# Designing a nanobody against a NUDIX hydrolase

The target is a NUDIX hydrolase from Paracoccaceae.

Target sequence: MESERAFGGAKIILHCDGALVTHLRDDIPSIPFPNMWDLPGGGAEGSETPKGCALRETFEEYGLKIEPKRINWGRRYASLLRPNTDNWFFAAPITPEDIANIVFGEEGQYWQMMSFESYITHQNAVPHLQSQVRDFLAEEI

Starting nanobody, numbered sequentially rather than by an antibody scheme: QVQLQESGGGLVQAGGSLRLSCAASGNISSIKSMGWYRQAPGKEREFVAAIYGRSITSYADSVKGRFTISRDNAKNTVYLQMNSLKPEDTAVYYCASNFGLYWGQGTQVTVSS

A model of the two together, with the target as the first chain:
Amino acid sequence: MESERAFGGAKIILHCDGALVTHLRDDIPSIPFPNMWDLPGGGAEGSETPKGCALRETFEEYGLKIEPKRINWGRRYASLLRPNTDNWFFAAPITPEDIANIVFGEEGQYWQMMSFESYITHQNAVPHLQSQVRDFLAEEI
Amino acid sequence: QVQLQESGGGLVQAGGSLRLSCAASGNISSIKSMGWYRQAPGKEREFVAAIYGRSITSYADSVKGRFTISRDNAKNTVYLQMNSLKPEDTAVYYCASNFGLYWGQGTQVTVSS
């Protein structure tokens, strides 16, 4: 049963009242998707789990401590950037208090809450993340 | 193919209410979202509200607290309850599904001072 696919990283939809946390990536030509709207998350470190990765990145980037039990959706996707690598995409509801407590870190230009509609139609958002957000929104529980 | 039919538009005084309906037909099982957009004369079409498969709803800031989107799955119909209407809500209101893949023909809403 051993999988040969590596775990590359995780992203998470942190949402409240029809909007999600986003940030604008640094405008550095050498990184993927420079100056485009991105979601919380990043690359795997050490031997962490996909959920552990998403939550660590959330704390590092936004200062939010989100309990794992708040994650109520997750899906594995093939990485567009790395062959034989999976990325995980999660979702968790957050509260207005969580939003008020955000302390944005040093990576990226700035953050904002963006409505789901604005994000999925944004001309300058990372396209595969827009598709994955649409998957979350369309999936029935 | 999905077909969408709006109804419920009309003329109303400021402060009043209207309820729009959007009935879906055709390939119902393919519907992934339902929403409302509007277009006022001389302006671009703008998002109003959407309801998704997870019962997640999204609203434009200009209508939050005044408009409510809801769904009746038995009738394949989505409703937009519009309360506390303002003259700036005057527009043609369009129903759309599947993130804008399918559109109705629109219904006029006019809010007089």

All structures here are computer models, and the effects on binding are predicted from them, not measured.

## Trial 1

How is binding affected by changing the binder's tyrosine 52 to valine?

Prediction: Very negatively. Tyr52, in the CDR2 loop, rests against the target's Leu137, and with valine the binder finds no reliable placement. Valine is also hydrophobic, but probably too short to replace the ring. The starting design stays.

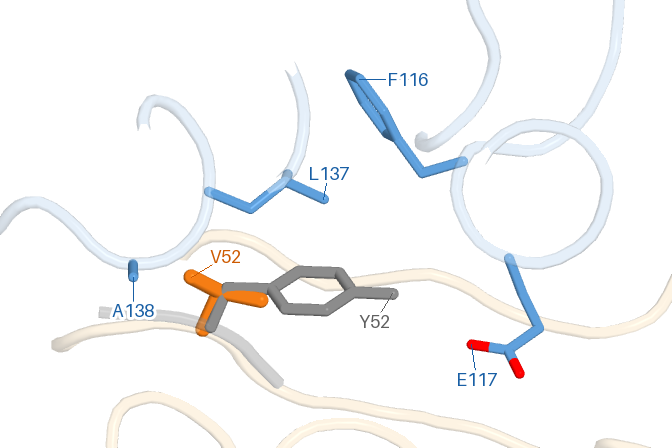
Tyrosine 52 (gray) to valine (orange), overlaid on the earlier pose, with target Phe116, Glu117 and Leu137 in blue. Dashes in these pictures mark polar contacts in a single prediction; the description keeps to bonds found in a majority of the models.

## Trial 2

Is the binder worse than the starting design after changing arginine 54 to valine?

Prediction: Yes, it binds far worse. Arg54 in CDR2 lies against target Trp73, Phe136 and Glu139, hydrogen-bonds to the backbone of Phe136 and Glu139, and forms a salt bridge with Glu139. The valine variant cannot be placed with confidence, plausibly for lack of arginine's reach and polar tip. Arg54 stays.

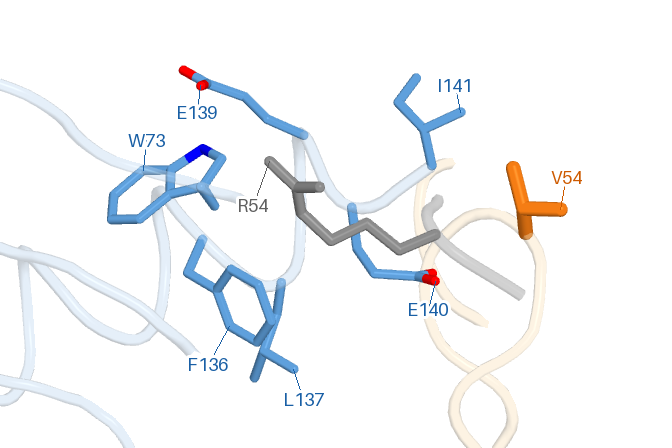
Arginine 54 to valine, with target Trp73, Phe136 and Glu139.

## Trial 3

What consequence does changing isoleucine 56 to leucine have for binding?

Prediction: Binding becomes stronger. Ile56 in CDR2 meets the target's hydrophobic Phe116, Phe136 and Leu137, whereas leucine keeps only Phe136 in this model. The contacts do not explain the gain, though leucine's different branching may fit more comfortably. Leu56 is carried forward.

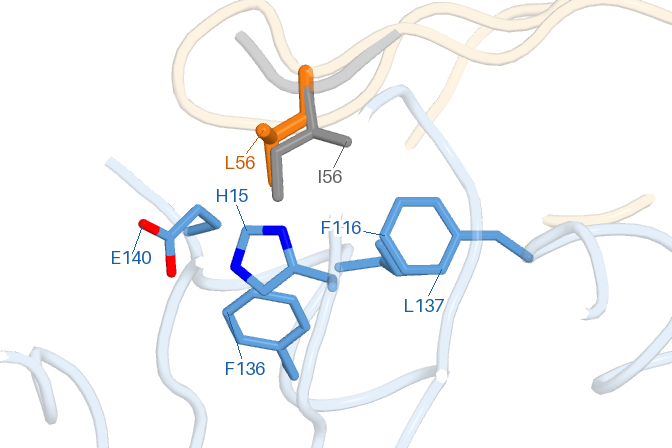
Isoleucine 56 to leucine, with target Phe116, Phe136 and Leu137.

## Trial 4

Is binding lost on changing glycine 53 to threonine?

Prediction: Yes, binding declines. Gly53 in CDR2 makes a backbone-to-backbone hydrogen bond with target Leu137. Threonine keeps it, adds bonds to the backbone of Leu137 and Glu139, and touches the stretch from Leu137 to Glu140. The binder's Arg54 also gains a bond to the Glu139 backbone. Added contacts need not help, perhaps because a branched residue strains this loop. The edit is dropped.

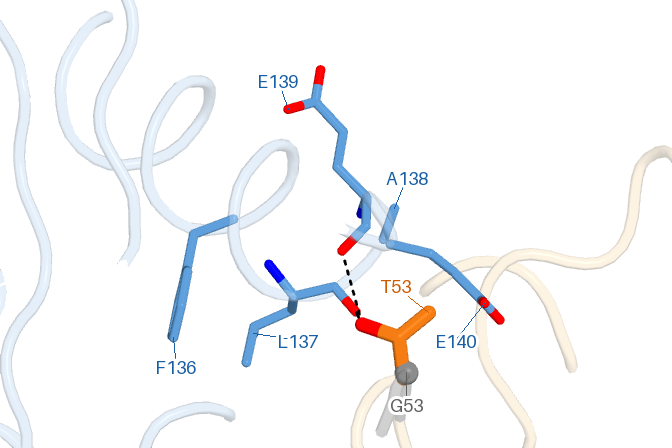
Glycine 53 to threonine, with target residues Phe136 through Glu140.

## Trial 5

Would the binder bind better or worse after changing tyrosine 52 to histidine and phenylalanine 99 to tyrosine?

Prediction: Much worse, apparently. In the best design so far, Tyr52 contacts target Phe116 and Leu137, while Phe99 in CDR3 sits against target Ile120, Arg134, Leu137 and Ala138. The variant has no dependable binding arrangement. More polar rings may suit this largely hydrophobic surface poorly, but neither edit can be blamed alone. Both are discarded.

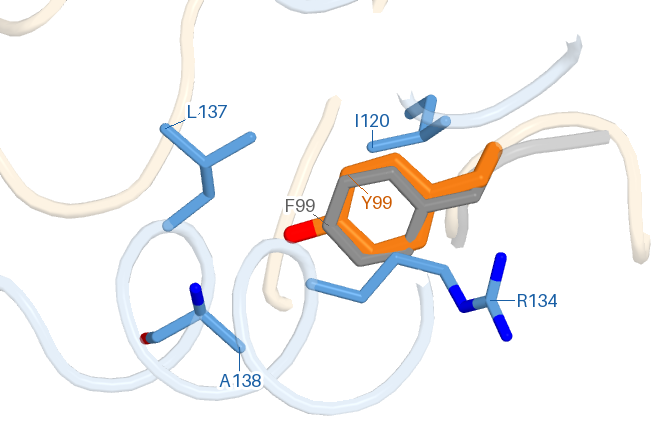
Phenylalanine 99 to tyrosine, overlaid on the earlier pose, with target Ile120, Arg134 and Leu137.

## Trial 6

Does changing arginine 54 to methionine leave affinity intact?

Prediction: No, affinity drops. In the current model, Arg54 leans only on target Ile141, and methionine merely grazes Glu140. Methionine is long but neutral, which suggests that a charged, hydrogen-bonding tip matters near the target's acidic C-terminal end. Arg54 is retained.

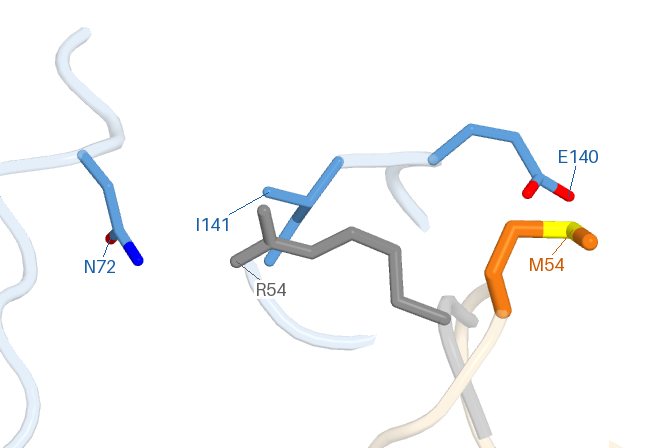
Arginine 54 to methionine, with target Asn72, Glu140 and Ile141.

## Trial 7

How is binding affected by changing lysine 32 to tryptophan and threonine 57 to histidine?

Prediction: Negatively, by a wide margin. Lys32 in CDR1 contacts target Ala138, and Thr57 in CDR2 brushes target Asp17 and Gly18. With both replaced, no convincing complex emerges. Either new ring could crowd its site, and neither is kept.

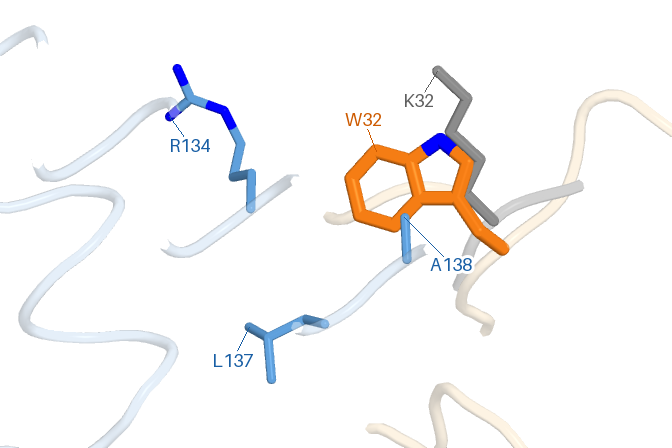
Lysine 32 to tryptophan, overlaid on the earlier pose, with target Arg134, Leu137 and Ala138.

## Trial 8

Is the binder worse than the best design so far after changing leucine 56 to tyrosine and phenylalanine 99 to aspartate?

Prediction: Yes, it binds far worse. Leu56 touches target Phe136, and Phe99 covers the patch around target Ile120 and Leu137. The variant's position on the target is uncertain. Burying aspartate's charge is likely costly, and tyrosine may be too large, though the effects cannot be separated. Both edits are dropped.

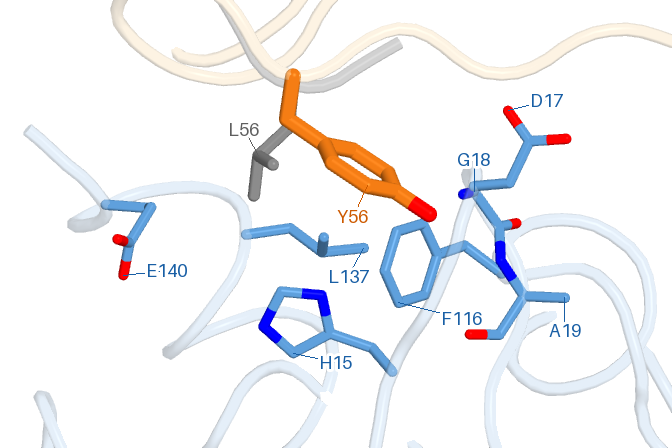
Leucine 56 to tyrosine, overlaid on the earlier pose, with target His15, Phe116 and Leu137.

## Trial 9

What does changing glycine 53 to arginine do to binding?

Prediction: Binding becomes stronger. Arg53 lies along target Ala138 and Glu140. The backbone hydrogen bond with target Leu137 passes from position 53 to the binder's Arg54, which now also rests against that leucine, and the binder's Tyr52 gains a hydrogen bond to target Glu117. The benefit may come from this resettling of the loop, along with positive charge near acidic residues. Arg53 joins Leu56 in the best design so far.

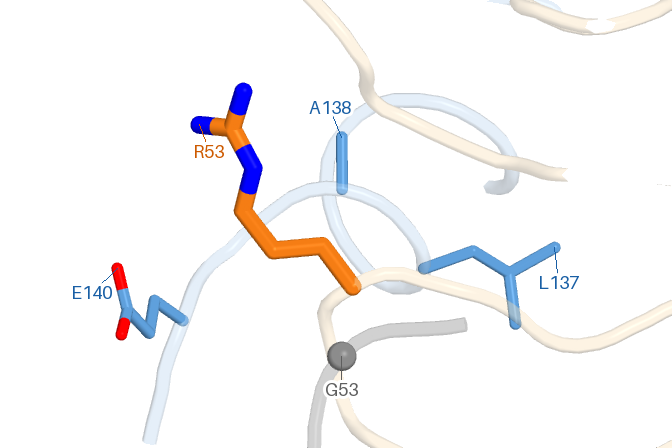
Glycine 53 to arginine, with target Leu137, Ala138 and Glu140.

## Trial 10

Is binding lost on changing tyrosine 52 to proline and phenylalanine 99 to tyrosine?

Prediction: Yes, binding declines sharply. Tyr52 engages target Phe116, Glu117 and Leu137, whereas proline makes no lasting contact. The binder sits differently, with Tyr99 leaving the Ile120 patch to meet the target's Ile99 and Trp111 and bond backbone to backbone with its Met113. Proline may distort CDR2, but its effect is not isolated. Neither edit is kept.

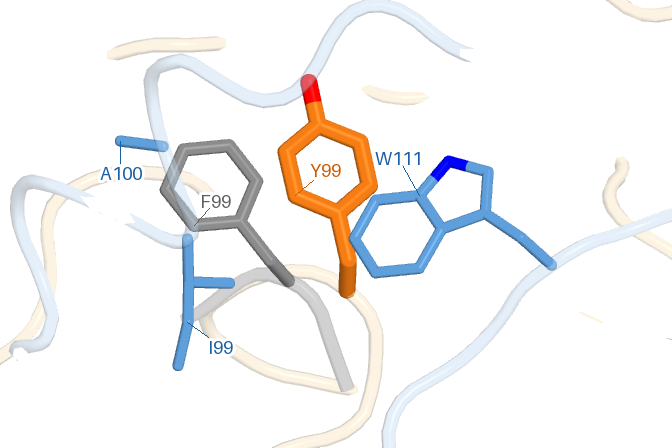
Phenylalanine 99 to tyrosine, with the old binder overlaid on the new pose beside target Ile99, Ala100 and Trp111.

## Trial 11

Would the binder bind better or worse after changing phenylalanine 99 to histidine?

Prediction: Far worse, it seems. Phe99 nestles against target Ile120, Arg134 and Leu137, and histidine leaves the binder without a trustworthy placement. Because this edit comes alone, it points directly to position 99, where a smaller, more polar ring appears inadequate. Phe99 stays.

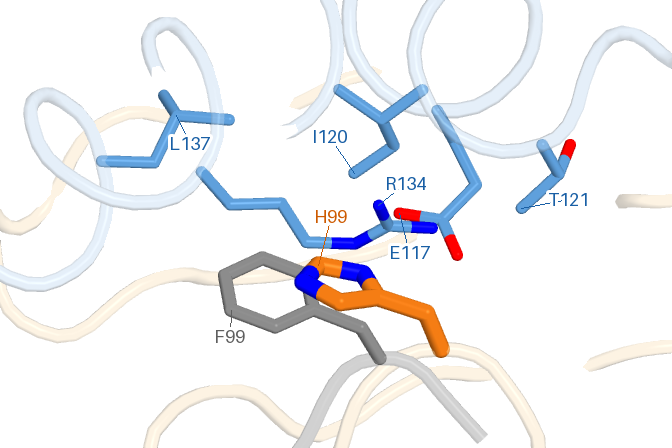
Phenylalanine 99 to histidine, with target Ile120, Arg134 and Leu137.

## Trial 12

Does changing lysine 32 to phenylalanine and arginine 54 to phenylalanine leave affinity intact?

Prediction: No, affinity drops steeply. Lys32 touches target Ala138. Arg54 now contacts target Trp73, Phe136, Leu137 and Ile141, bonds to the target backbone and pairs with Glu139. The variant settles into no clear position. Phenylalanine cannot reproduce arginine's salt bridge, although the edit at 32 may contribute too. Both are rejected.

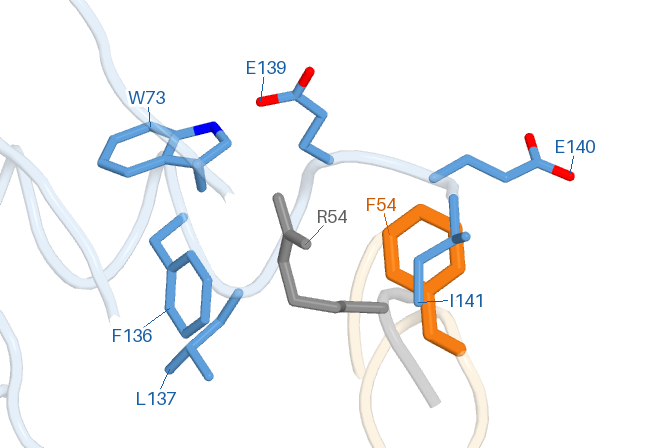
Arginine 54 to phenylalanine, overlaid on the earlier pose, with target Trp73, Phe136 and Glu139.

## Trial 13

How is binding affected by changing arginine 54 to tyrosine and phenylalanine 99 to glutamate?

Prediction: Very negatively. The edits remove the positive partner of target Glu139 and replace the ring beside target Ile120 and Leu137 with a negative charge. No reliable complex is modelled. Either change could be enough, since both positions are sensitive to single edits. Neither is carried forward.

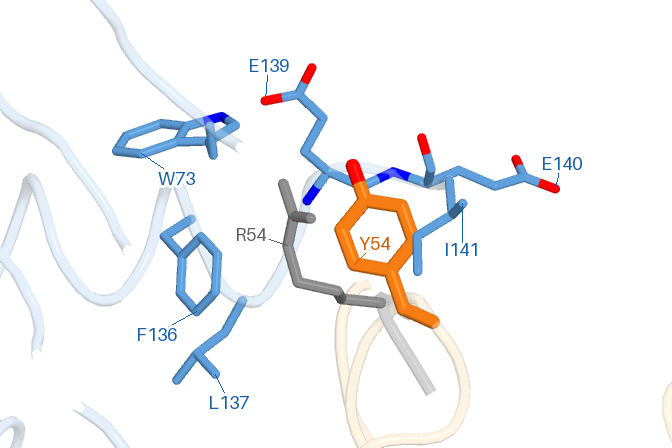
Arginine 54 to tyrosine, overlaid on the earlier pose, with target Trp73, Glu139 and Ile141.

## Trial 14

Is the binder worse than the best design so far after changing tyrosine 52 to phenylalanine and arginine 53 to lysine?

Prediction: Yes, it binds much worse. Phe52 still meets target Phe116 and Leu137 but loses the hydrogen bond to Glu117. Lys53 keeps arginine's contacts with target Ala138 and Glu140, adds Leu137 and Glu139, and forms a backbone bond with Leu137 and a salt bridge with Glu140.

Elsewhere, the binder's Phe99 gains target Ala138, and Arg54 bonds to the Glu139 backbone but loses its hold on target Trp73 and Leu137. The losses apparently outweigh the gains, though neither edit is isolated. Both are dropped.

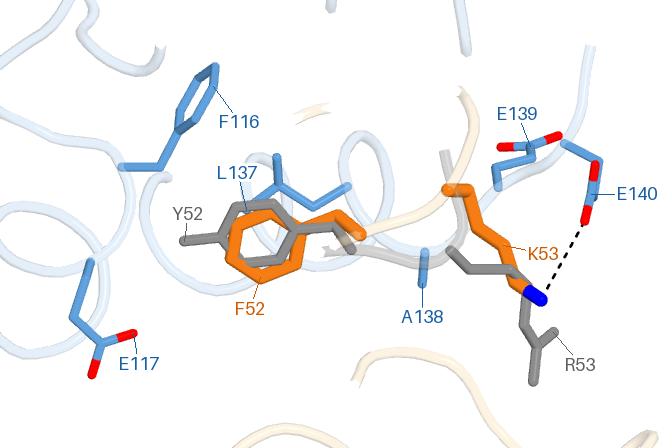
Tyrosine 52 to phenylalanine and arginine 53 to lysine, with target Phe116, Glu117, Leu137 and Glu140.

## Trial 15

What consequence does changing arginine 53 to isoleucine have for binding?

Prediction: Binding becomes far weaker. Isoleucine still touches target Ala138 and Glu140 and adds Glu139, so lost contacts are not the explanation. A hydrophobic group may be unwelcome beside these glutamates, and isoleucine, like threonine, branches close to the backbone. Arg53 stays.

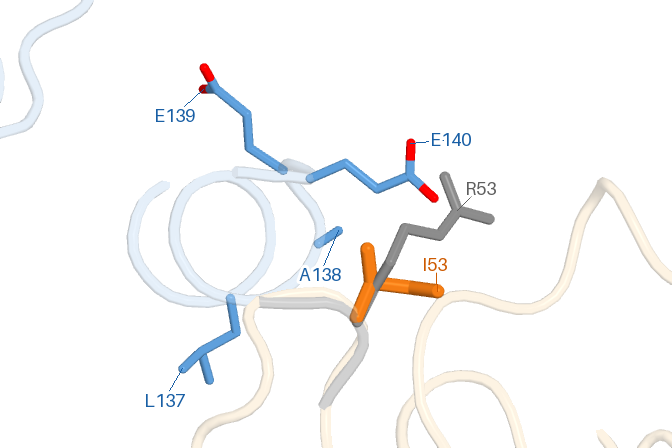
Arginine 53 to isoleucine, with target Ala138, Glu139 and Glu140.

## Trial 16

Is binding lost on changing threonine 57 to isoleucine and leucine 101 to lysine?

Prediction: No, it is gained. Thr57 skims target Gly18, and isoleucine only lightly touches Asp17 and Gly18. Position 101 in CDR3 has no persistent target contact before or after. The binder's framework Lys64 regains a salt bridge with target Asp17, also present in the starting design, while Arg54 loses its bond to the backbone of target Phe136. The benefit may be indirect and cannot be assigned to either edit. Both are carried forward.

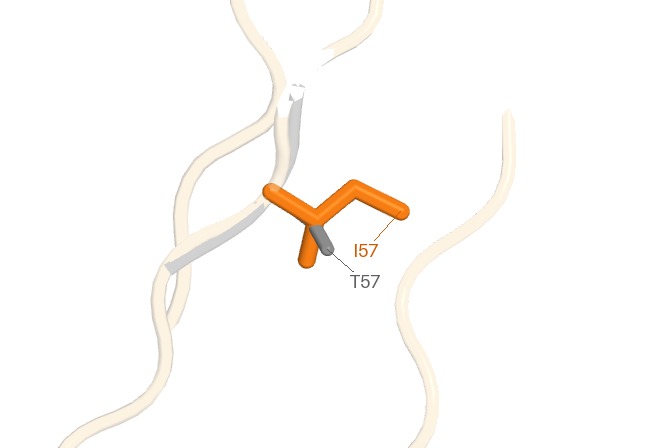
Threonine 57 to isoleucine, with no target residue close enough to be drawn.

## Trial 17

Would the binder bind better or worse after changing leucine 56 to phenylalanine?

Prediction: Worse, apparently. Leu56 now fits against target His15, Phe116 and Phe136, and phenylalanine adds Leu137. The binder's Tyr52 and Arg54 gain bonds to the target backbone at Glu117 and Phe136, respectively, and Arg54 pairs with Glu139. These gains do not explain the decline, though the ring may be too bulky. Leu56 stays.

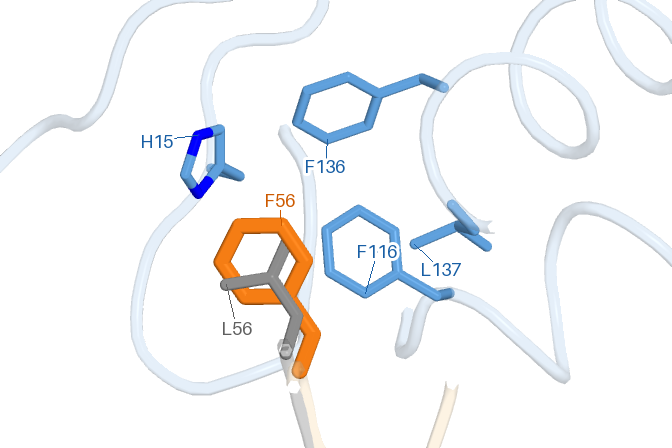
Leucine 56 to phenylalanine, with target His15, Phe116, Phe136 and Leu137.

## Trial 18

Does changing arginine 54 to lysine and phenylalanine 99 to tyrosine leave affinity intact?

Prediction: No, affinity drops greatly. Lys54 keeps target Ile141 but gives up Trp73, Phe136 and Leu137, including the backbone bond. Tyr99 keeps target Ile120 and Arg134 but also loses Leu137. Both edits look conservative, yet together they seem to loosen the grip on that leucine. Neither is kept.

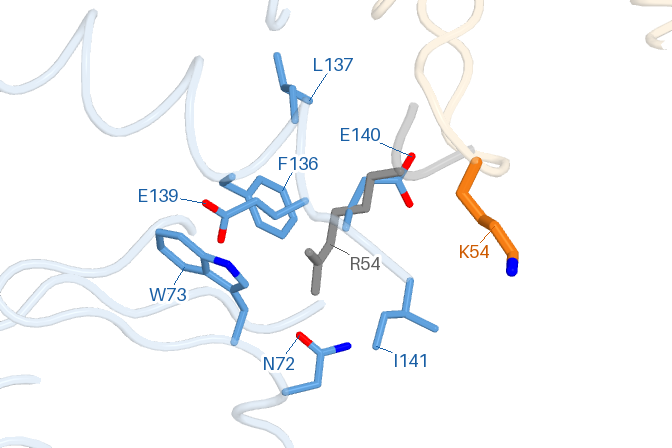
Arginine 54 to lysine, with target Trp73, Phe136, Leu137 and Ile141.

## The final design and what the target wants

The best design overall comes from trial 16 and is predicted to bind far better than the start. It carries glycine 53 to arginine, isoleucine 56 to leucine, threonine 57 to isoleucine and leucine 101 to lysine.

Final sequence: QVQLQESGGGLVQAGGSLRLSCAASGNISSIKSMGWYRQAPGKEREFVAAIYRRSLISYADSVKGRFTISRDNAKNTVYLQMNSLKPEDTAVYYCASNFGKYWGQGTQVTVSS

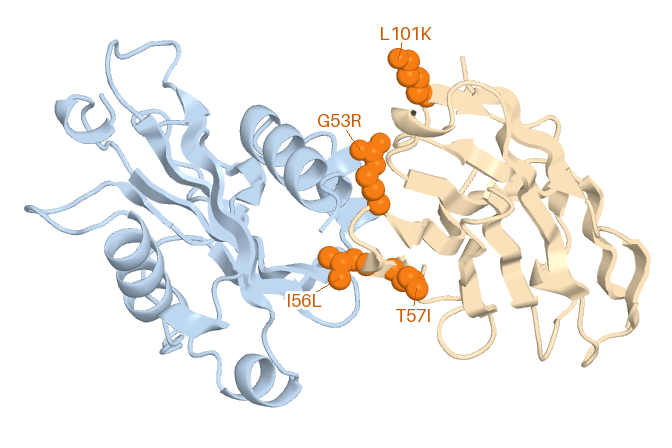
The final complex, with the target in pale blue, the binder in pale orange and the side chains that differ from the start as orange spheres.

The predictions favor a binder that surrounds the target's Leu137 with Tyr52, Arg54 and Phe99. Position 52 does best with an aromatic ring that can also hydrogen-bond to target Glu117, and position 99 with a nonpolar ring against target Ile120, Arg134 and Leu137. Arginine is preferred at both 53 and 54, beside the acidic C-terminal end. Position 56 suits a medium-sized hydrophobic side chain near target Phe116 and Phe136, with leucine ahead of isoleucine and phenylalanine.

Around this core, the binder's Tyr37 and Phe47 meet target Glu117, Lys32 touches target Ala138, Ser58 bonds to the backbone of target Gly18, and Lys64 pairs with target Asp17. Ile57 and Lys101 are supported only as a pair.

The predictions argue against a short side chain at 52, threonine or isoleucine at 53, neutral replacements at 54, a bulky ring at 56 and added polarity at 99. They also caution against choosing an edit just because it adds contacts or looks chemically conservative.